Q: What is the target, and where is the site?

A: It is small ubiquitin-related modifier 1, which cells attach to other proteins. The site spans strands, loops and a short helix, mixing acidic, basic and hydrophobic side chains.

Q: The binder is an antibody Fv, numbered sequentially along each chain.

Target: MSANQEEDKKPGDGGAHINLKVKGQDGNEVFFRIKRSTQLKKLMNAYCDRQSVDMNSIAFLFDGRRLRAEQTPDELDMEDGDEIDAMLHQTGGSGGGATA

Starting binder: VH: EVQLQESGPSLVKPSQTLSLTCSVTGDSSGHGRASWIRKFPGNKLEYMGYIGRRGRTYYHPSLKSRISITRDTSKNQHYLQLSSVTTEDTATYYCANRSLDYWGEGTLVTVSA VL: DIVLTQSPATLSVTPGDSVSLSCRASQSVIFLLHWYQQKSHESPRLLIKYAKILMSGIPSRFSGSGSGTDFTLSINSVETEDFGMYFCQQLQEEPPTFGGGTKLEIK

The predicted pose of the binder on its target:
């Protein structure tokens, strides 16, 4: 899994790892293990690469609010097991679009 | 099912602090997270701020110097304080969950001398 | 902040009429737009999330369309229970902002 090993902050920086679930509109779930201090762009890029979609075609949401790539789990008050929704911008273009 | 109920004084004098409580029932997994919204006369809605799962707060920039959102998770309650109120703070105040899909009944607060 | 402009401000109709309510954003919100209904002395109720997704328990006569900057809430064959205020709300950026509302009232 592309999310198994994080290159970001080392444990010695005081950052803890948490597991986050990214849920697509089709109900498919992808799990990532990430440090609380790591920018979410790494998770977003990994998700987009895995789904073969453009970063600009997806909105990632936590608690009904849009995530920004430069934000970290820590500044968003995320905890282990929290869910991120991945919503495609384009409807009907990839067979699983936002119309669902 | 989440249920939210606002409570507090309905009349506050100018320059005082408006203090409201939001009591949450029906969803223990949502403890510690709440939004506050107000509706002015004339139906304008303003998002005031929220408190997150670990206690971090966000405040609307226009209110940042006067607003405090706190909580007591053991009581399933969230608190709004708005200091130095004026008549322009007269509004119906709502608490809601963070995603804004469940709102309380709202409580009208009138600021009048 | 993203400004949402709703039109018309008031819409007077007879039950059975079909109506469309407009919400225009000052910049693109892509599809991150919600519609709420608020009846007199009640709290807002979420009708449609993400521009087009009808919430559970909301009658199918309600629908949403649009993307980018122009959004529409449609009600097919208005019923007497539908009269009240309708607000749009964006989630594209902080802070969430709301439109000024459209009042749907009986003619």
């Amino acid at each position: 899994m592309s999310a198994n090993q994080e290159e970001d902050k080392k444990p010695g920086d005081g950052g803890a790892h948490i597991n986050l679930k990214v849920k697509g509109q089709d109900g498919n779930e992808v799990f990532f293990r990430i440090k609380r201090s790591t920018q979410l762009k790494k998770l977003m890029n990994a998700y987009c690469d895995r789904q073969s979609v453009d970063m600009n075609s997806i909105a990632f949401l936590f608690d009904g609010r849009r995530l920004r790539a430069e934000q970290t789990p820590d500044e968003l008050d995320m905890e282990d097991g929290d869910e991120i929704d991945a919503m495609l911008h384009q409807t009907g273009g990839s067979g699983g679009g936002a119309t669902a | 099912e989440v249920q939210l109920q606002e409570s507090g004084p309905s009349l506050v004098k100018p320059s005082q602090t408006l203090s409201l409580t939001c009591s949450v029932t029906g969803d223990s997994s949502g403890h510690g997270r709440a939004s506050w919204i107000r509706k002015f006369p004339g139906n304008k809605l303003e998002y005031m701020g929220y408190i997150g799962r670990r206690g971090r707060t966000y405040y609307h920039p226009s209110l940042k110097s006067r607003i405090s959102i706190t909580r007591d998770t053991s009581k399933n309650q969230h608190y709004l304080q708005l200091s130095s109120v004026t008549t322009e703070d007269t509004a119906t105040y709502y608490c809601a969950n963070r995603s804004l899909d469940y709102w309380g009944e709202g409580t009208l607060v009138t600021v009048s001398a | 902040d993203i400004v949402l402009t709703q039109s018309p401000a008031t819409l007077s109709v007879t039950p059975g009429d079909s109506v469309s309510l407009s919400c225009r954003a000052s910049q693109s919100v892509i599809f991150l737009l919600h519609w709420y209904q608020q009846k007199s002395h009640e709290s807002p109720r979420l009708l449609i999330k993400y521009a087009k997704i009808l919430m559970s328990g909301i009658p199918s006569r309600f629908s949403g369309s649009g993307s980018g900057t122009d959004f529409t809430l449609s009600i097919n064959s208005v019923e007497t229970e539908d009269f009240g205020m309708y607000f749009c709300q964006q989630l594209q950026e902080e802070p969430p902002t709301f439109g000024g509302g459209t009042k749907l009232e009986i003619k």

What kind of evidence is there?

A: Every structure and binding outcome here is a computer prediction, not a measurement. Binder residues are marked heavy or light; the rest are the target's. The parent is the best design so far.

Q: Where does heavy R54D stand relative to the parent?

A: Behind it in predicted binding. In CDR-H2, the arginine touches R36 and D77 and forms a salt bridge with E79. Aspartate loses these contacts and puts negative charge near D77, which probably repels it. The pose shifts.

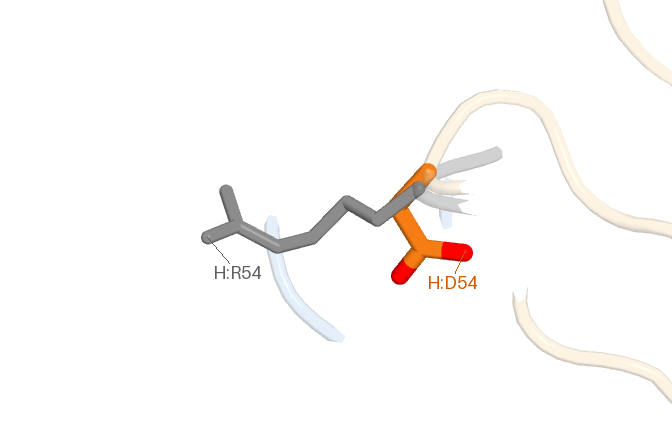
Heavy R54D, with the old binder overlaid on the new pose: old side chain gray, new orange, and no target residue (blue in these close-ups) near enough to draw. Only one of the repeated predictions is pictured each time, with dashes for its possible hydrogen bonds; a bond that most other predictions lack is treated as absent in the text.

Q: Does heavy G55P do anything to binding?

A: Not really; it is predicted to be neutral. Glycine's backbone hydrogen bond to D77 goes, but heavy R54 gains a salt bridge there, perhaps compensating.

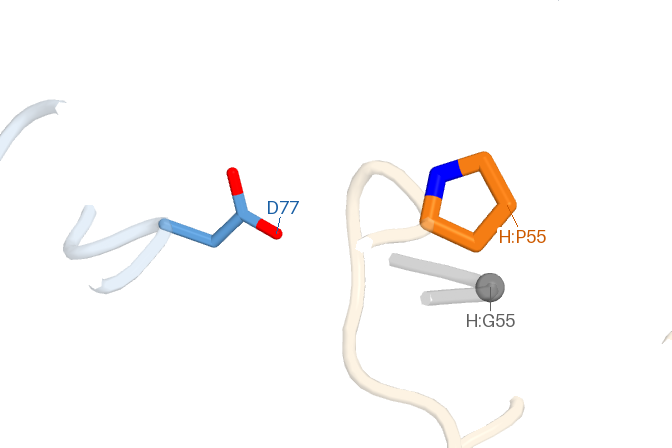
Heavy G55P beside target D77.

Q: Does heavy R54L with light F31W bind more tightly or more loosely?

A: Far more loosely, by prediction. Leucine cannot keep the arginine's salt bridge, and tryptophan enlarges a CDR-L1 ring that rests on A59, M87, L88 and H89. No reliable pose emerges, and the two effects cannot be separated.

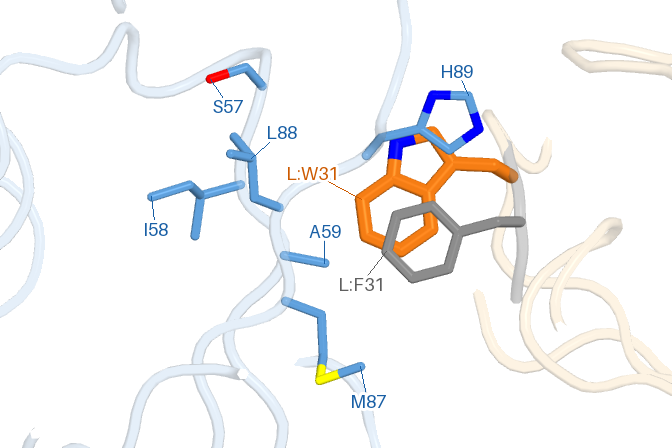
Light F31W with target A59, M87, L88 and H89.

Q: I need something at least as good as the parent. Does heavy S99A clear that bar?

A: Yes, it is predicted to surpass it, and becomes the parent. This CDR-H3 serine grazes D63 and G64, and alanine only grazes D63. Heavy Y47 gains packing against R65, but the contacts do not clearly explain the improvement.

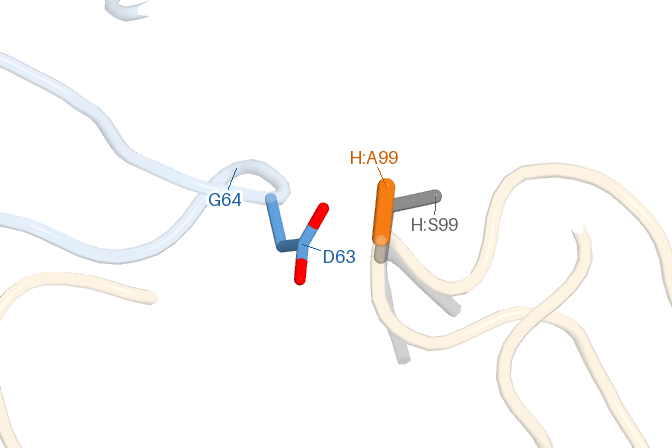
Heavy S99A near target D63 and G64.

Q: Should I expect heavy R54P to leave binding intact?

A: Expect a large change for the worse. Proline still touches D77 but offers neither positive charge nor a backbone NH. The pose shifts, and heavy R56 loses hydrogen bonds to D74 and D77, suggesting a disturbed loop.

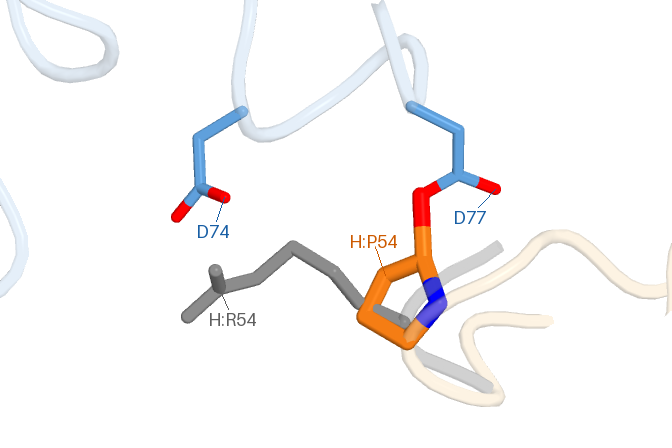
Heavy R54P with target D74 and D77, the old binder overlaid on the new pose.

Q: Can light L91R out-bind the parent?

A: No, it is predicted to fall far short. The CDR-L3 leucine only brushes G64, R65 and R66. Arginine hydrogen-bonds to the D63 backbone but brings bulk and positive charge against R65, which likely outweighs that gain.

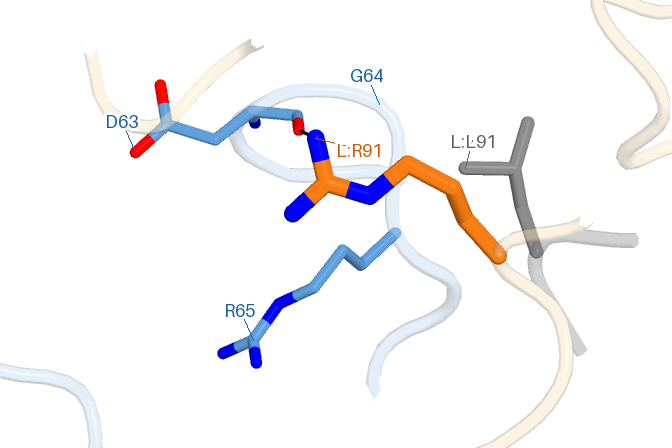
Light L91R with target D63, G64 and R65.

Q: Where does heavy R98Y rank?

A: Behind the parent in modelled binding. Despite the like charge of nearby R65, this CDR-H3 arginine forms a salt bridge with D63 and hydrogen bonds with the F62 backbone and R65. Tyrosine keeps only the packing on D63, and the pose moves.

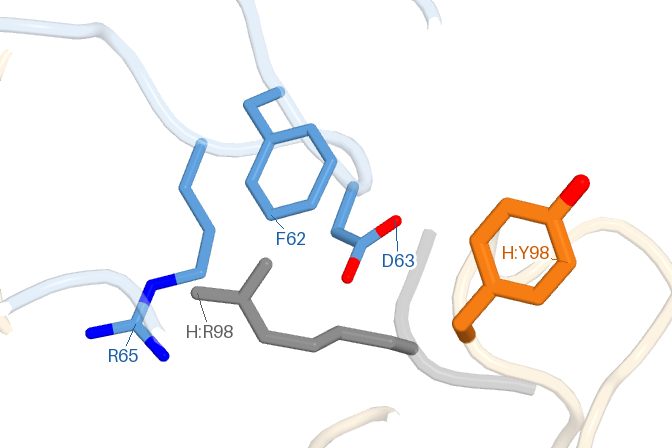
Heavy R98Y with target F62, D63 and R65.

Q: Does light Y50T with light I53L affect binding?

A: Yes, the pair is predicted to weaken it. In CDR-L2, tyrosine lies against L61 and M87, which threonine hardly reaches, and leucine loses isoleucine's faint touch on M87. Lost hydrophobic cover is a plausible cause, though neither mutation is tested alone.

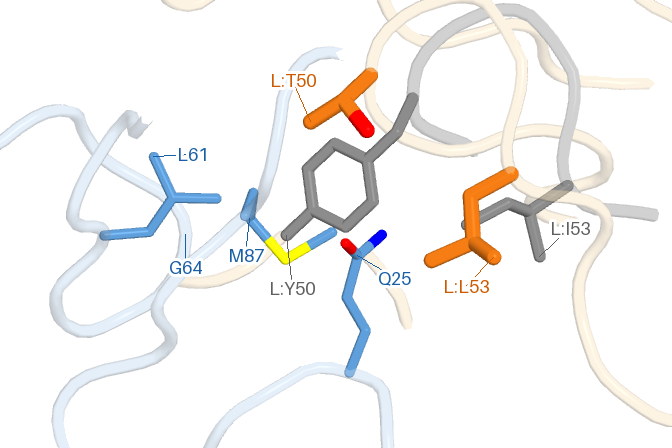
Light Y50T and I53L with target L61, G64 and M87.

Q: Is heavy R98H tighter or looser?

A: Looser, in the model. Like tyrosine, histidine packs on D63 without the salt bridge or hydrogen bonds, and the pose shifts. Being shorter and mostly uncharged, it seems a poor substitute for arginine.

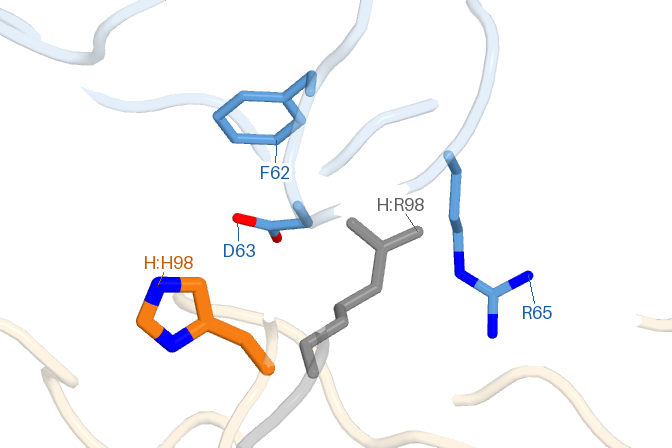
Heavy R98H with target F62, D63 and R65.

Q: Does light Q92D at least match the parent?

A: It exceeds it in predicted binding and is carried forward. The CDR-L3 glutamine hydrogen-bonds to R66, whereas aspartate forms salt bridges with R66 and R68, plus a backbone hydrogen bond to R68. Negative charge appears to suit this basic stretch.

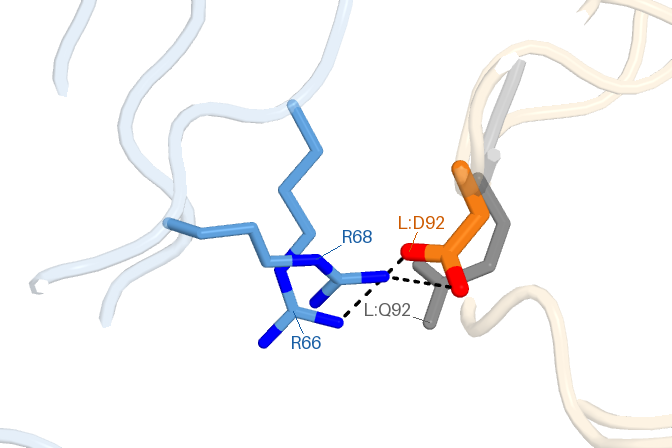
Light Q92D with target R66 and R68.

Q: Should I expect light V29I with light I30T to change binding?

A: Expect it to stay intact, so the parent stands. In CDR-L1, light position 29 makes no lasting contact either way, while threonine trades isoleucine's packing on H89 for a hydrogen bond to R66.

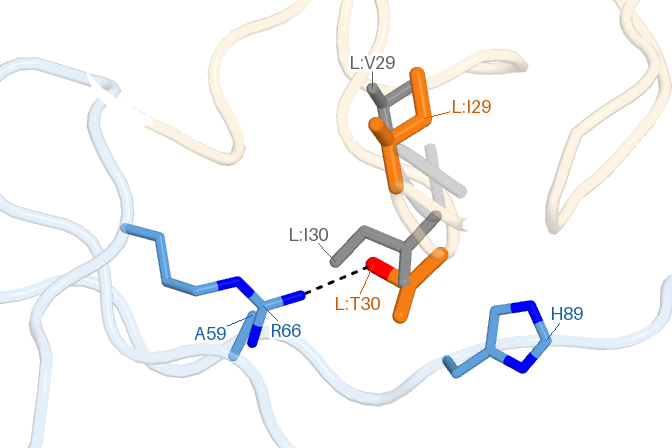
Light V29I and I30T with target A59, R66 and H89.

Q: Can light E94L beat the parent?

A: No, its predicted binding is far weaker. The CDR-L3 glutamate forms a salt bridge with R65. Leucine merely packs there and the pose shifts, so the charge pairing looks important.

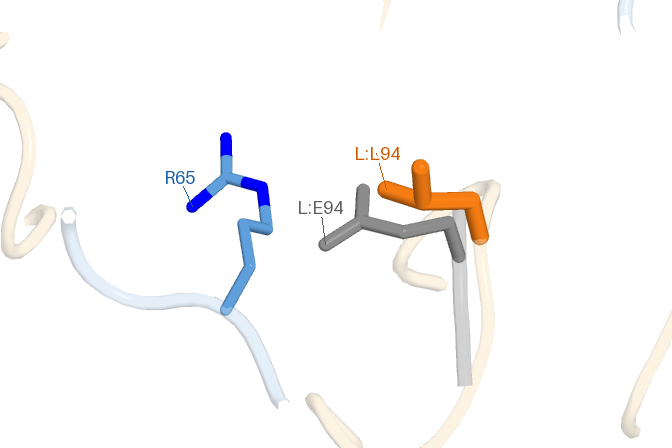
Light E94L beside target R65, the old binder overlaid on the new pose.

Q: Where does heavy S35E with light F31R stand?

A: Behind the parent, by prediction. In CDR-H1, glutamate turns a glancing contact with R65 into a salt bridge, but heavy Y47 and heavy R98 lose hydrogen bonds to that residue. Arginine gives up phenylalanine's packing on A59, M87 and H89 for a hydrogen bond to the L88 backbone. Either mutation could be responsible.

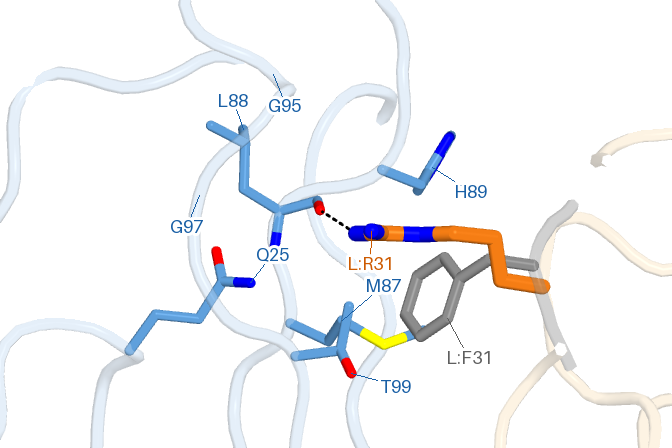
Light F31R with target M87, L88 and H89.

Q: Does heavy Y50H with light L32V do anything to binding?

A: Not really, in the model, although the pose shifts. The CDR-H2 ring grazes L76 before and R65 after. In CDR-L1, the shorter valine keeps leucine's contact with L61 but loses R66.

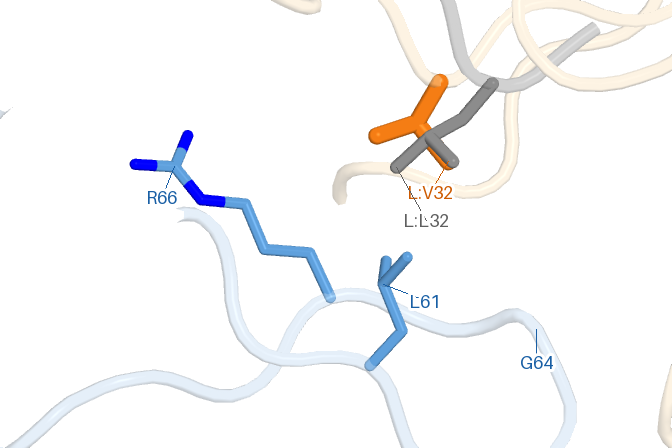
Light L32V with target L61, G64 and R66.

Q: Is light I30T alone tighter or looser?

A: Neither; it is predicted to bind about as well. Threonine keeps the packing on H89 and adds a hydrogen bond to R66, with no evident benefit.

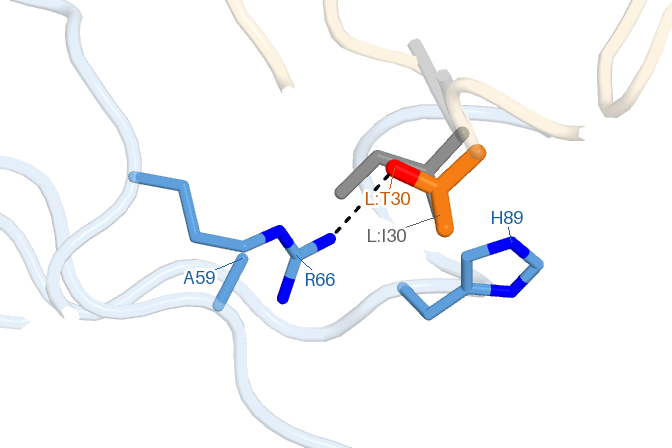
Light I30T with target A59, R66 and H89.

Q: Is light Y50W at least as good as the parent?

A: Yes, it matches it in predicted binding, without replacing it. Tryptophan covers L61 and M87 as tyrosine does, so either ring seems to serve.

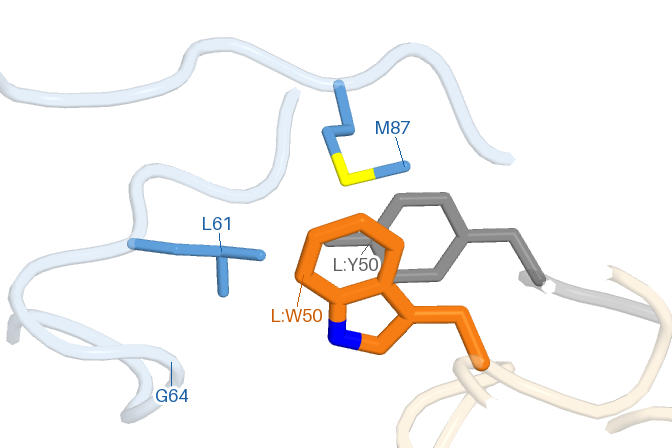
Light Y50W with target L61, G64 and M87.

Q: Should I expect light V29I with light L91G to change binding?

A: Expect a change for the better, and both are kept. Light position 29 still makes no stable contact. Glycine drops the packing that leucine has by now on G64 and R65, but retains the backbone hydrogen bond with R66. The pose shifts: light F31 reaches L61, light L32 reaches R65, and heavy R33 pairs with D77 as heavy R54 and heavy G55 release it. Removing bulk may let the loops settle differently, though L91G is not tested alone.

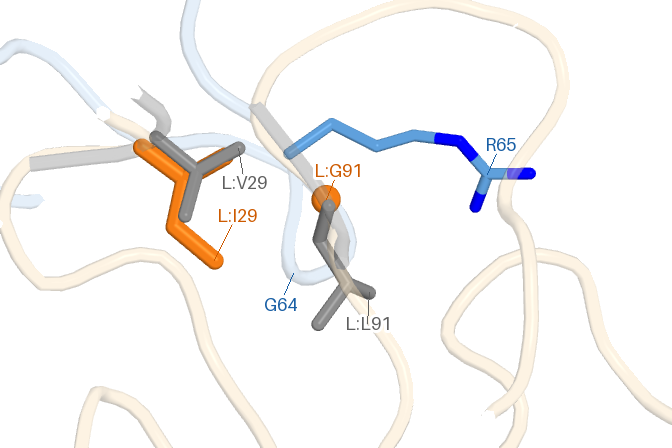
Light L91G and V29I with target G64 and R65.

Q: Which design is best overall?

A: That one, carrying heavy S99A and light V29I, L91G and Q92D. It is predicted to bind far better than the start, with a confidently modelled interface.

Final binder: VH: EVQLQESGPSLVKPSQTLSLTCSVTGDSSGHGRASWIRKFPGNKLEYMGYIGRRGRTYYHPSLKSRISITRDTSKNQHYLQLSSVTTEDTATYYCANRALDYWGEGTLVTVSA VL: DIVLTQSPATLSVTPGDSVSLSCRASQSIIFLLHWYQQKSHESPRLLIKYAKILMSGIPSRFSGSGSGTDFTLSINSVETEDFGMYFCQQGDEEPPTFGGGTKLEIK

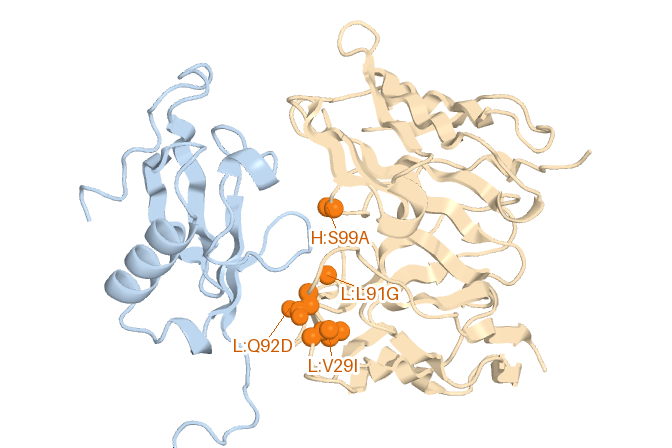
The final complex, target pale blue and binder pale orange, with side chains that differ from the start as orange spheres.

Q: What does this target want from a binder?

A: The predictions favor matched charges beside a hydrophobic patch. Heavy-chain arginines at 33, 56 and 98 meet acidic D63, D74 and D77. Arginine is also preferred at heavy 54, although its final contact, with R36, does not explain why. Acids at light 92 and 94 meet R66 and R65. Aromatic rings at light 31 and 50 cover the patch around A59, L61 and M87. Alanine suits heavy 99, and glycine appears to suit light 91.

They disfavor arginine at light 91, aspartate or proline at heavy 54, and losing the salt bridges of heavy R98 or light E94. Replacing the light-chain rings with small or charged side chains also looks risky, though that evidence comes only from paired mutations.